# Designing a nanobody against a KTSC domain-containing protein

The target is a KTSC domain-containing protein from the Rhizobium/Agrobacterium group.

Target sequence: MVASDAGENRRLELKPLKSTLIEAIAYDRDSRRLTVYFMDGHVGQFLHVPEGVVLGLELAASPGSFYVSEIRDKYERA

Starting nanobody, numbered sequentially along the chain: QVQLQESGGGLVQAGGSLRLSCAASGSLGSNNVMGWYRQAPGKEREFVAGINSDGRTKYADSVKGRFTISRDNDTVYLQMNSLKPEDTAVYYCAAFLLFPRRGYNAADYWGQGTQVTVSS

In silico complex, binder last:
């Protein structure tokens, strides 16, 4: 039997981005699921997204350009 | 194949300072992110700070104003000021390579970690 969970209470943080395409994101590190909230109101969910890719998106000078080049067509959609 | 080597950890009194360094064994190229993560006993690894090749930075809320990440080419640094006992952890350097035009996925590399212990 595995010892009890560390008691960690994880909440997904909504993170606004400065972009004409993306309003905000939310990332669940345990499931590796990235949720992207687009400025036009659409919501995309991406599976198996590595943590480093999400950090790259948050750091990008143009989050919209980063999304197109590194995320949009590279990960399975939910 | 990239290897990362951390240095600069140690024992320090609360209120003190430490500077961590992490050198990559080779070139990371032009499209990458480097960062620091930490793991305290009994806790999950958490993000501390990140920096991309353009010098843009991000910090965990718990360290904003006290820690500064910087880089010189493929060496990343973490200046840790006003250290608190809750900063005690193993600190890991990470490098995330982003090469969309080469046809392979993002690659991540991690150092072995350096212990930081802050006594009260």
């Amino acid at each position: 039997m595995v010892a009890s969970d560390a008691g960690e209470n994880r909440r997904l943080e909504l993170k606004p981005l400065k972009s004409t395409l993306i309003e905000a994101i939310a990332y669940d590190r345990d499931s590796r699921r990235l949720t992207v909230y687009f400025m036009d109101g659409h919501v995309g969910q991406f599976l198996h997204v590595p943590e480093g890719v999400v950090l790259g998106l948050e750091l990008a000078a143009s989050p919209g350009s980063f999304y197109v080049s590194e995320i949009r067509d590279k990960y399975e959609r939910a | 194949q990239v290897q990362l080597q951390e240095s600069g950890g140690g024992l320090v009194q609360a209120g003190g300072s430490l500077r961590l360094s992490c050198a990559a064994s080779g070139s990371l190229g032009s499209n990458n992110v480097m960062g620091w993560y930490r793991q305290a006993p009994g806790k999950e690894r958490e993000f501390v700070a990140g920096i991309n090749s353009d010098g843009r930075t991000k910090y965990a809320d718990s360290v904003k104003g006290r820690f500064t990440i910087s880089r010189d080419n493929d060496t990343v640094y973490l200046q840790m000021n006003s250290l608190k006992p809750e900063d005690t952890a193993v600190y890991y350097c990470a490098a995330f390579l982003l090469f969309p035009r080469r046809g392979y996925n993002a690659a991540d590399y991690w150092g072995q970690g350096t212990q930081v212990t802050v006594s009260s």

All structures and binding outcomes here are computed rather than measured.

## Asn52Val/Arg56Ile/Lys58Val

Is this variant a stronger binder than the starting design? No, it is predicted to be far weaker. In the binder's CDR2, Asn52 hydrogen-bonds to the backbone of target Leu59, Arg56 rests against Ala60 and Ala61, and Lys58 pairs with Glu58. The hydrophobic replacements cannot make those polar links, which may explain why no reliable pose emerges.

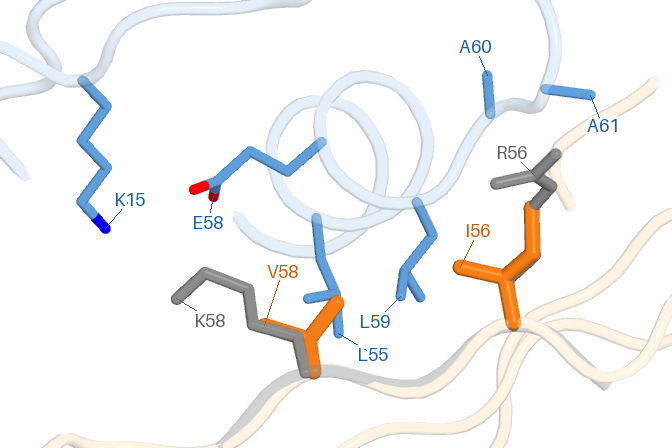
Lys58Val and Arg56Ile overlaid on the earlier pose near target Glu58, Leu59 and Ala60, with old side chains gray, new ones orange and target residues blue. In every panel, a dashed line is a polar contact in that particular model; the text follows the consensus of the predictions, so the two can differ.

## Leu98Arg

What does Leu98Arg do to target recognition? Predicted recognition suffers. This CDR3 residue trades packing against target Phe66 for a salt bridge with Glu70. The nonpolar contact appears to be worth more than the new charge pair.

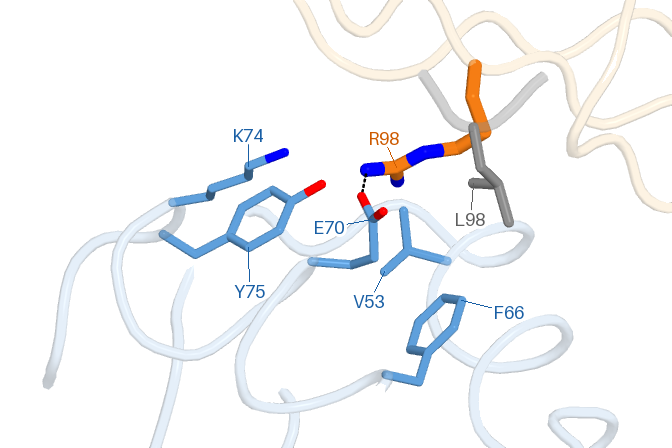
Leu98Arg beside target Phe66 and Glu70.

## Phe96His/Tyr104Glu/Asn105Gln

Does this CDR3 variant lose affinity? No, it gains predicted affinity and becomes the best design so far. His96 keeps phenylalanine's contact with target Gly52 but lets go of Leu55, while positions 104 and 105 make no lasting contact before or after. Binder Leu98 now reaches target Val53, and binder Tyr37 leaves Glu51. The loop may sit better, though no single substitution can take credit.

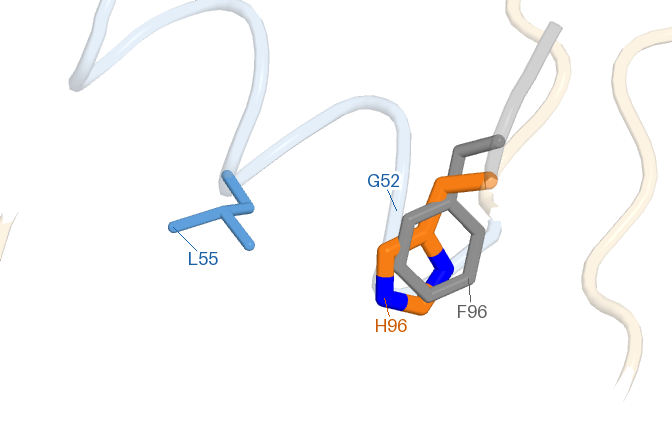
Phe96His with target Gly52 and Leu55.

## Val33Trp

Compared with the best design so far, has Val33Trp improved binding? No, predicted binding declines sharply. Val33 in CDR1 nestles against Leu55 and Leu59 on a target helix. Tryptophan is probably too bulky for that spot, and the complex has no dependable pose.

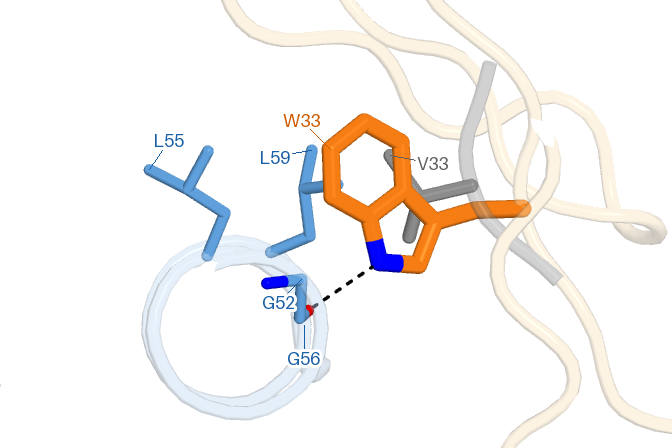
Val33Trp with target Leu55 and Leu59.

## Phe99Ile

How would binding shift with Phe99Ile? It would likely weaken. The CDR3 phenylalanine lies against target Glu70, Lys74 and Tyr75, whereas isoleucine holds no steady contact. It seems to give up the ring's reach without offering a polar group in return.

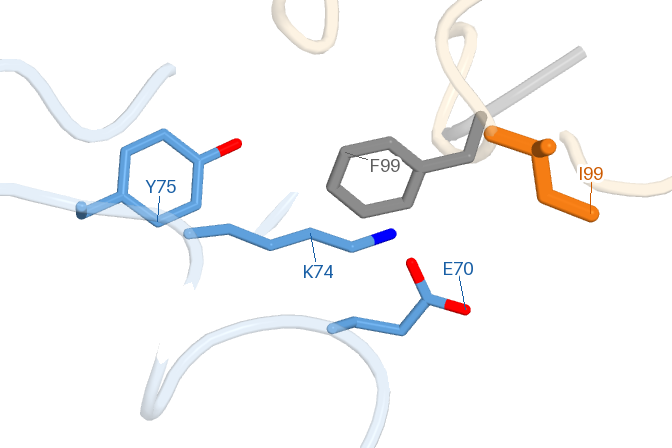
Phe99Ile near target Glu70, Lys74 and Tyr75.

## Ile51Met/Asn52Pro/Arg56Asp

Does this CDR2 trio make a stronger binder? No, it is predicted to be much weaker. Asn52 and Arg56 both hydrogen-bond to the backbone of target Leu59 in the best design so far. Pro52 only packs there, Asp56 barely reaches it and loses Ala60 and Ala61, and Met51 makes no steady contact. Removing both hydrogen-bond donors is a plausible cause.

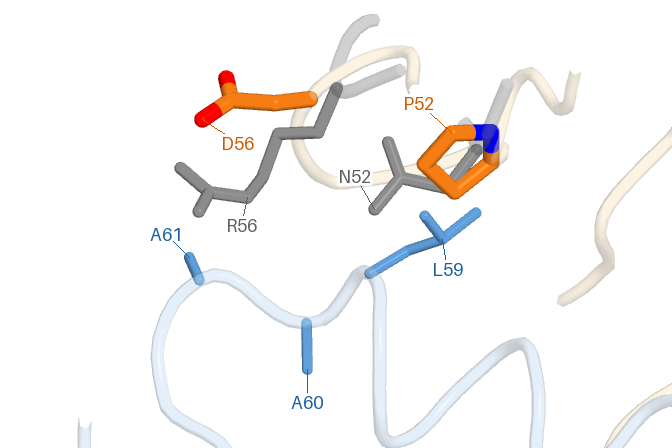
Arg56Asp and Asn52Pro with target Leu59, Ala60 and Ala61.

## Ala106Gly

How does Ala106Gly affect recognition? Modelled recognition improves, so the glycine is carried forward. Alanine only grazes target Pro50, Val53 and Tyr75, but glycine makes a backbone hydrogen bond to Tyr75. The backbones of binder Phe99 and Glu104 also bond to target Lys74, and binder Asn31 bonds to Glu70 as Phe99 leaves it. Dropping the methyl group probably lets CDR3 settle closer.

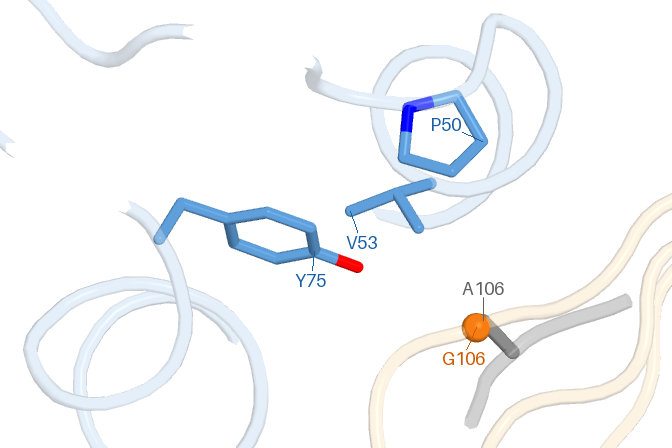
Ala106Gly with target Pro50, Val53 and Tyr75.

## Asp54Ala

Does Asp54Ala cost affinity? No, predicted affinity is preserved. Neither side chain at this CDR2 position engages the target steadily. With no clear gain, the aspartate stays.

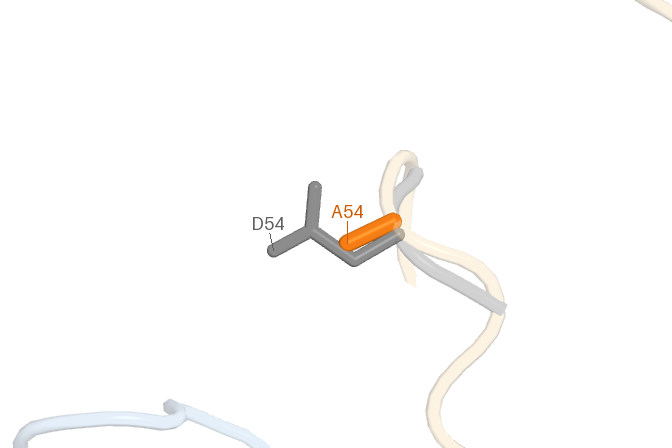
Asp54Ala, with no target residue close enough to draw.

## Asn31Leu

Does Asn31Leu improve on the best design so far? No, predicted binding is on a par, and the asparagine stays. In CDR1, a hydrogen bond to target Glu70 gives way to packing against the same residue, apparently an even trade.

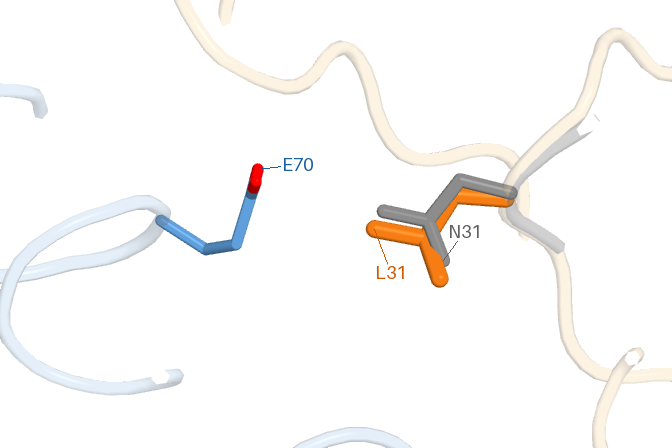
Asn31Leu beside target Glu70.

## Gly50Val/Gln105Val/Asp108Met

How would binding shift with these substitutions? It would likely weaken greatly, and no convincing pose is found. In the best design so far, Gln105 and Asp108 hydrogen-bond to the backbones of target Lys74 and Gly52, which their nonpolar replacements cannot do. Valine at 50 may also crowd target Leu55 and Leu59, which the glycine just brushes.

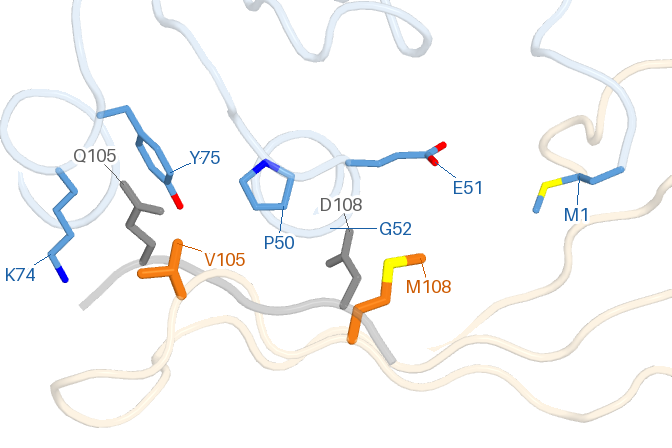
Gln105Val and Asp108Met near target Gly52, Lys74 and Tyr75.

## Ile51Val/Asn52Asp/Arg56Phe

Is this variant a stronger binder? No, it is predicted to be weaker. Val51 loses a faint touch on target Leu59, Asp52 only skims that residue, and Phe56 keeps just Ala61. Both CDR2 hydrogen bonds to the Leu59 backbone disappear, again suggesting that donors matter here.

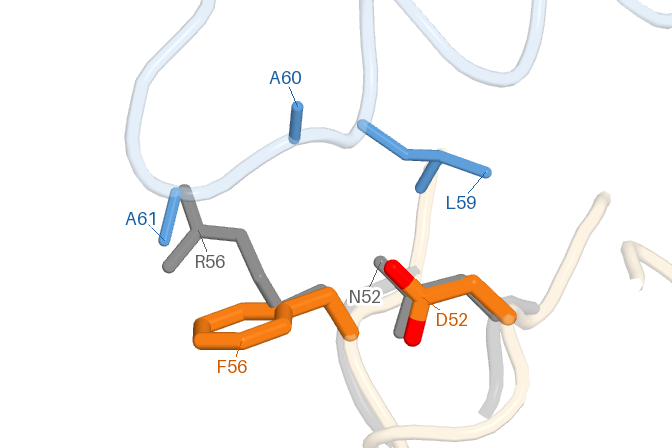
Arg56Phe and Asn52Asp with target Leu59, Ala60 and Ala61.

## Val33Ala/Gly50Arg/His96Tyr/Gly106Ala

What does this set do to recognition? Predicted recognition suffers badly, leaving no trustworthy pose. Ala33 offers target Leu55 and Leu59 less surface, Arg50 adds bulk beside them, and Tyr96 enlarges the ring facing Gly52. Ala106 undoes an earlier gain. Their effects cannot be separated.

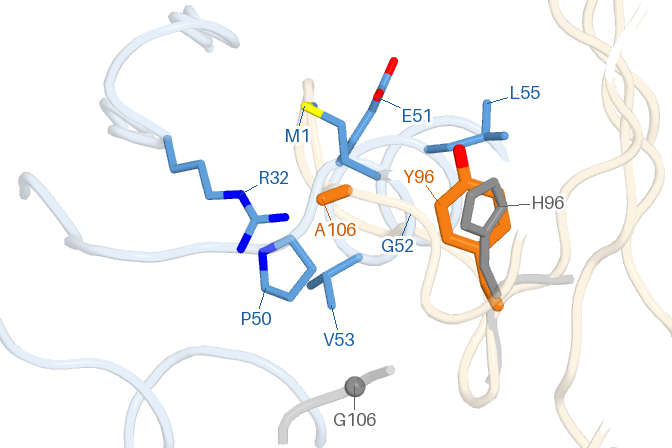
Gly106Ala and His96Tyr overlaid on the earlier pose near target Pro50, Gly52 and Val53.

## Gly50Ser/Thr57Ile/Leu98Met/Gly106Leu

Does this variant lose affinity? Yes, the predicted loss is large, and its placement is uncertain. Thr57 barely meets target Leu59, but Leu98 packs against Val53 and Phe66, and Gly106 bonds to Tyr75. Adding side chains at both glycines could block a close approach.

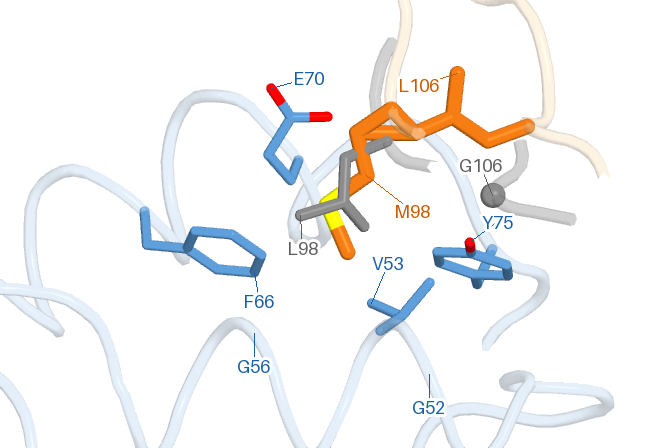
Leu98Met and Gly106Leu with target Val53, Phe66 and Tyr75.

## Thr57Trp/Pro100Lys/Gln105Ile

Has binding improved with this combination? No, it is predicted to decline steeply. Positions 57 and 100 remain marginal contacts. Ile105 still leans on target Tyr75 but loses glutamine's packing and backbone hydrogen bond at Lys74. That is the visible loss, though replacing the proline could also loosen CDR3.

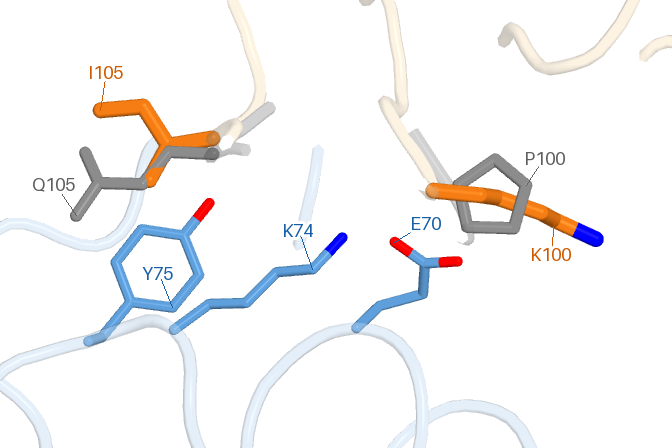
Gln105Ile and Pro100Lys with target Glu70, Lys74 and Tyr75.

## Ser53Ile/Phe99Asn/Arg101Pro/Arg102Gly

How would binding shift with these changes? It would probably strengthen, and this becomes the best design so far. Asn99 hydrogen-bonds to target Glu70, while binder Asn31 loses its bond there and position 99 gives up its backbone link to Lys74. Ile53, Pro101 and Gly102 make no steady contacts. The contacts alone do not explain the gain; proline and glycine may favor a useful loop shape.

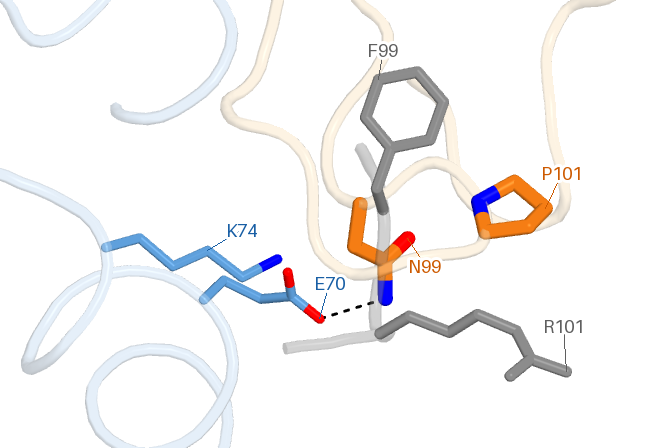
Phe99Asn and Arg101Pro near target Glu70 and Lys74.

## Gly50Met/Arg56Lys/Gly103Leu

Is this variant stronger than the best design so far? No, it is predicted to be far weaker, with no secure pose. Lys56 keeps the charge but may not reproduce arginine's hold on target Leu59, Ala60 and Ala61. Gly103 has no steady contact to lose, while Met50 once more puts bulk beside target Leu55 and Leu59.

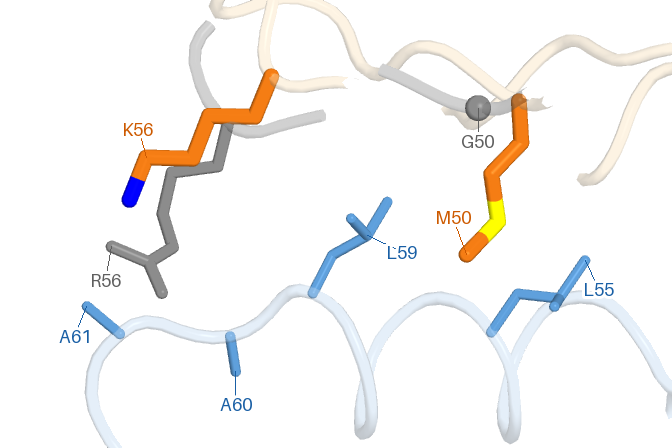
Arg56Lys and Gly50Met with target Leu55, Leu59, Ala60 and Ala61.

## Val33Thr/Gly50His/Gly106Arg/Ala107Gln

How does recognition fare with this set? It suffers heavily in the prediction, and no clear pose remains. Thr33 brings a hydroxyl to the site facing target Leu55 and Leu59, and large side chains replace two close-lying glycines. Any of these could be responsible, whereas Ala107 has no steady contact to lose.

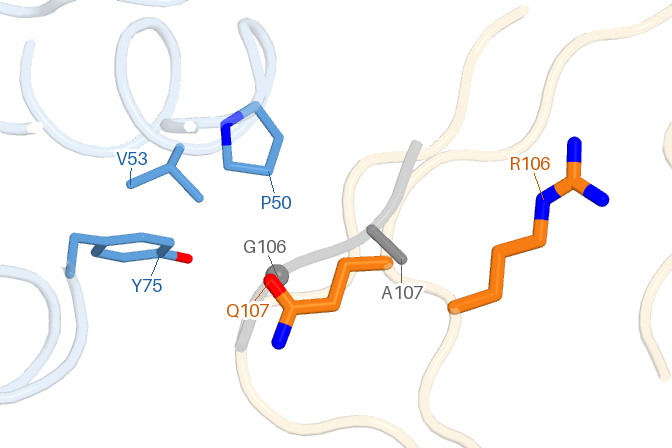
Gly106Arg and Ala107Gln overlaid on the earlier pose near target Pro50, Val53 and Tyr75.

## Arg56Tyr/Lys58Ile/His96Trp

Does this variant lose affinity? Yes, predicted affinity falls a long way. Tyr56 packs on target Leu59 and Ala61, Ile58 on Glu58 and Leu59, and Trp96 on Gly52 and Leu55. However, the hydrogen bond from 56 and the salt bridge from 58 vanish, as do the framework salt bridges from binder Glu44 and Arg45. The extra packing, and binder Tyr37's new bond to target Glu51, apparently cannot compensate.

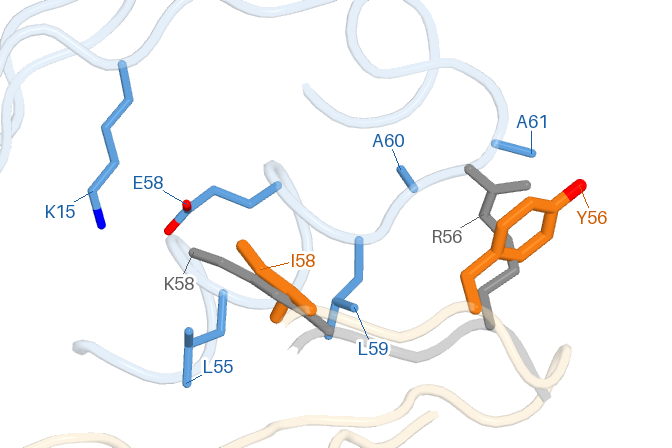
Lys58Ile and Arg56Tyr with target Glu58, Leu59 and Ala61.

## What this target wants from a binder

The best design overall combines Phe96His/Tyr104Glu/Asn105Gln, Ala106Gly and Ser53Ile/Phe99Asn/Arg101Pro/Arg102Gly. It is predicted to bind far better than the start, with a confidently modelled interface.

Final sequence: QVQLQESGGGLVQAGGSLRLSCAASGSLGSNNVMGWYRQAPGKEREFVAGINIDGRTKYADSVKGRFTISRDNDTVYLQMNSLKPEDTAVYYCAAHLLNPPGGEQGADYWGQGTQVTVSS

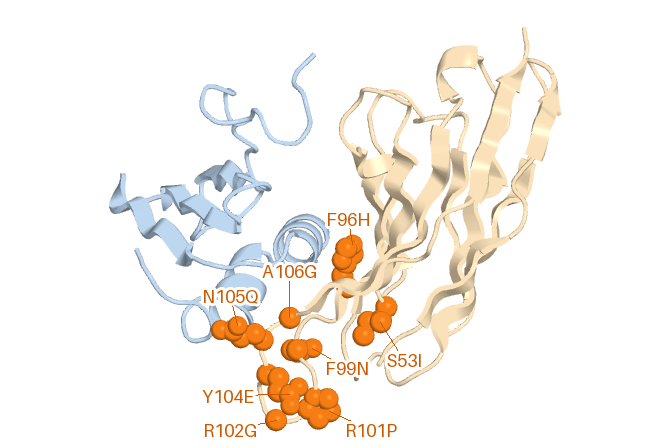
The final complex, with the target pale blue, the binder pale orange and side chains that differ from the start as orange spheres.

The predictions favor modest hydrophobic side chains against the target's nonpolar patches: Val33 on Leu55 and Leu59, and Leu98 on Val53 and Phe66. Binder Phe47 adds packing on target Leu55, and His96 covers Gly52.

Around that core, they favor hydrogen bonds. Binder Arg56, Gln105 and Asp108 reach the target backbone at Leu59, Lys74 and Glu51/Gly52 respectively, and Asn99 bonds to Glu70. Complementary charges complete the interface, pairing binder Glu44 with target Arg10 and Arg29, Arg45 with Glu51, and Lys58 with Glu58.

They also favor glycine at binder position 106, and probably at 50, although every replacement there came with other substitutions. Positions 31 and 54 tolerate the changes tried. The things to avoid are bulk at 33, arginine at 98, isoleucine at 99, and trading the polar contacts at 52, 56, 58 and 105 for hydrophobic packing.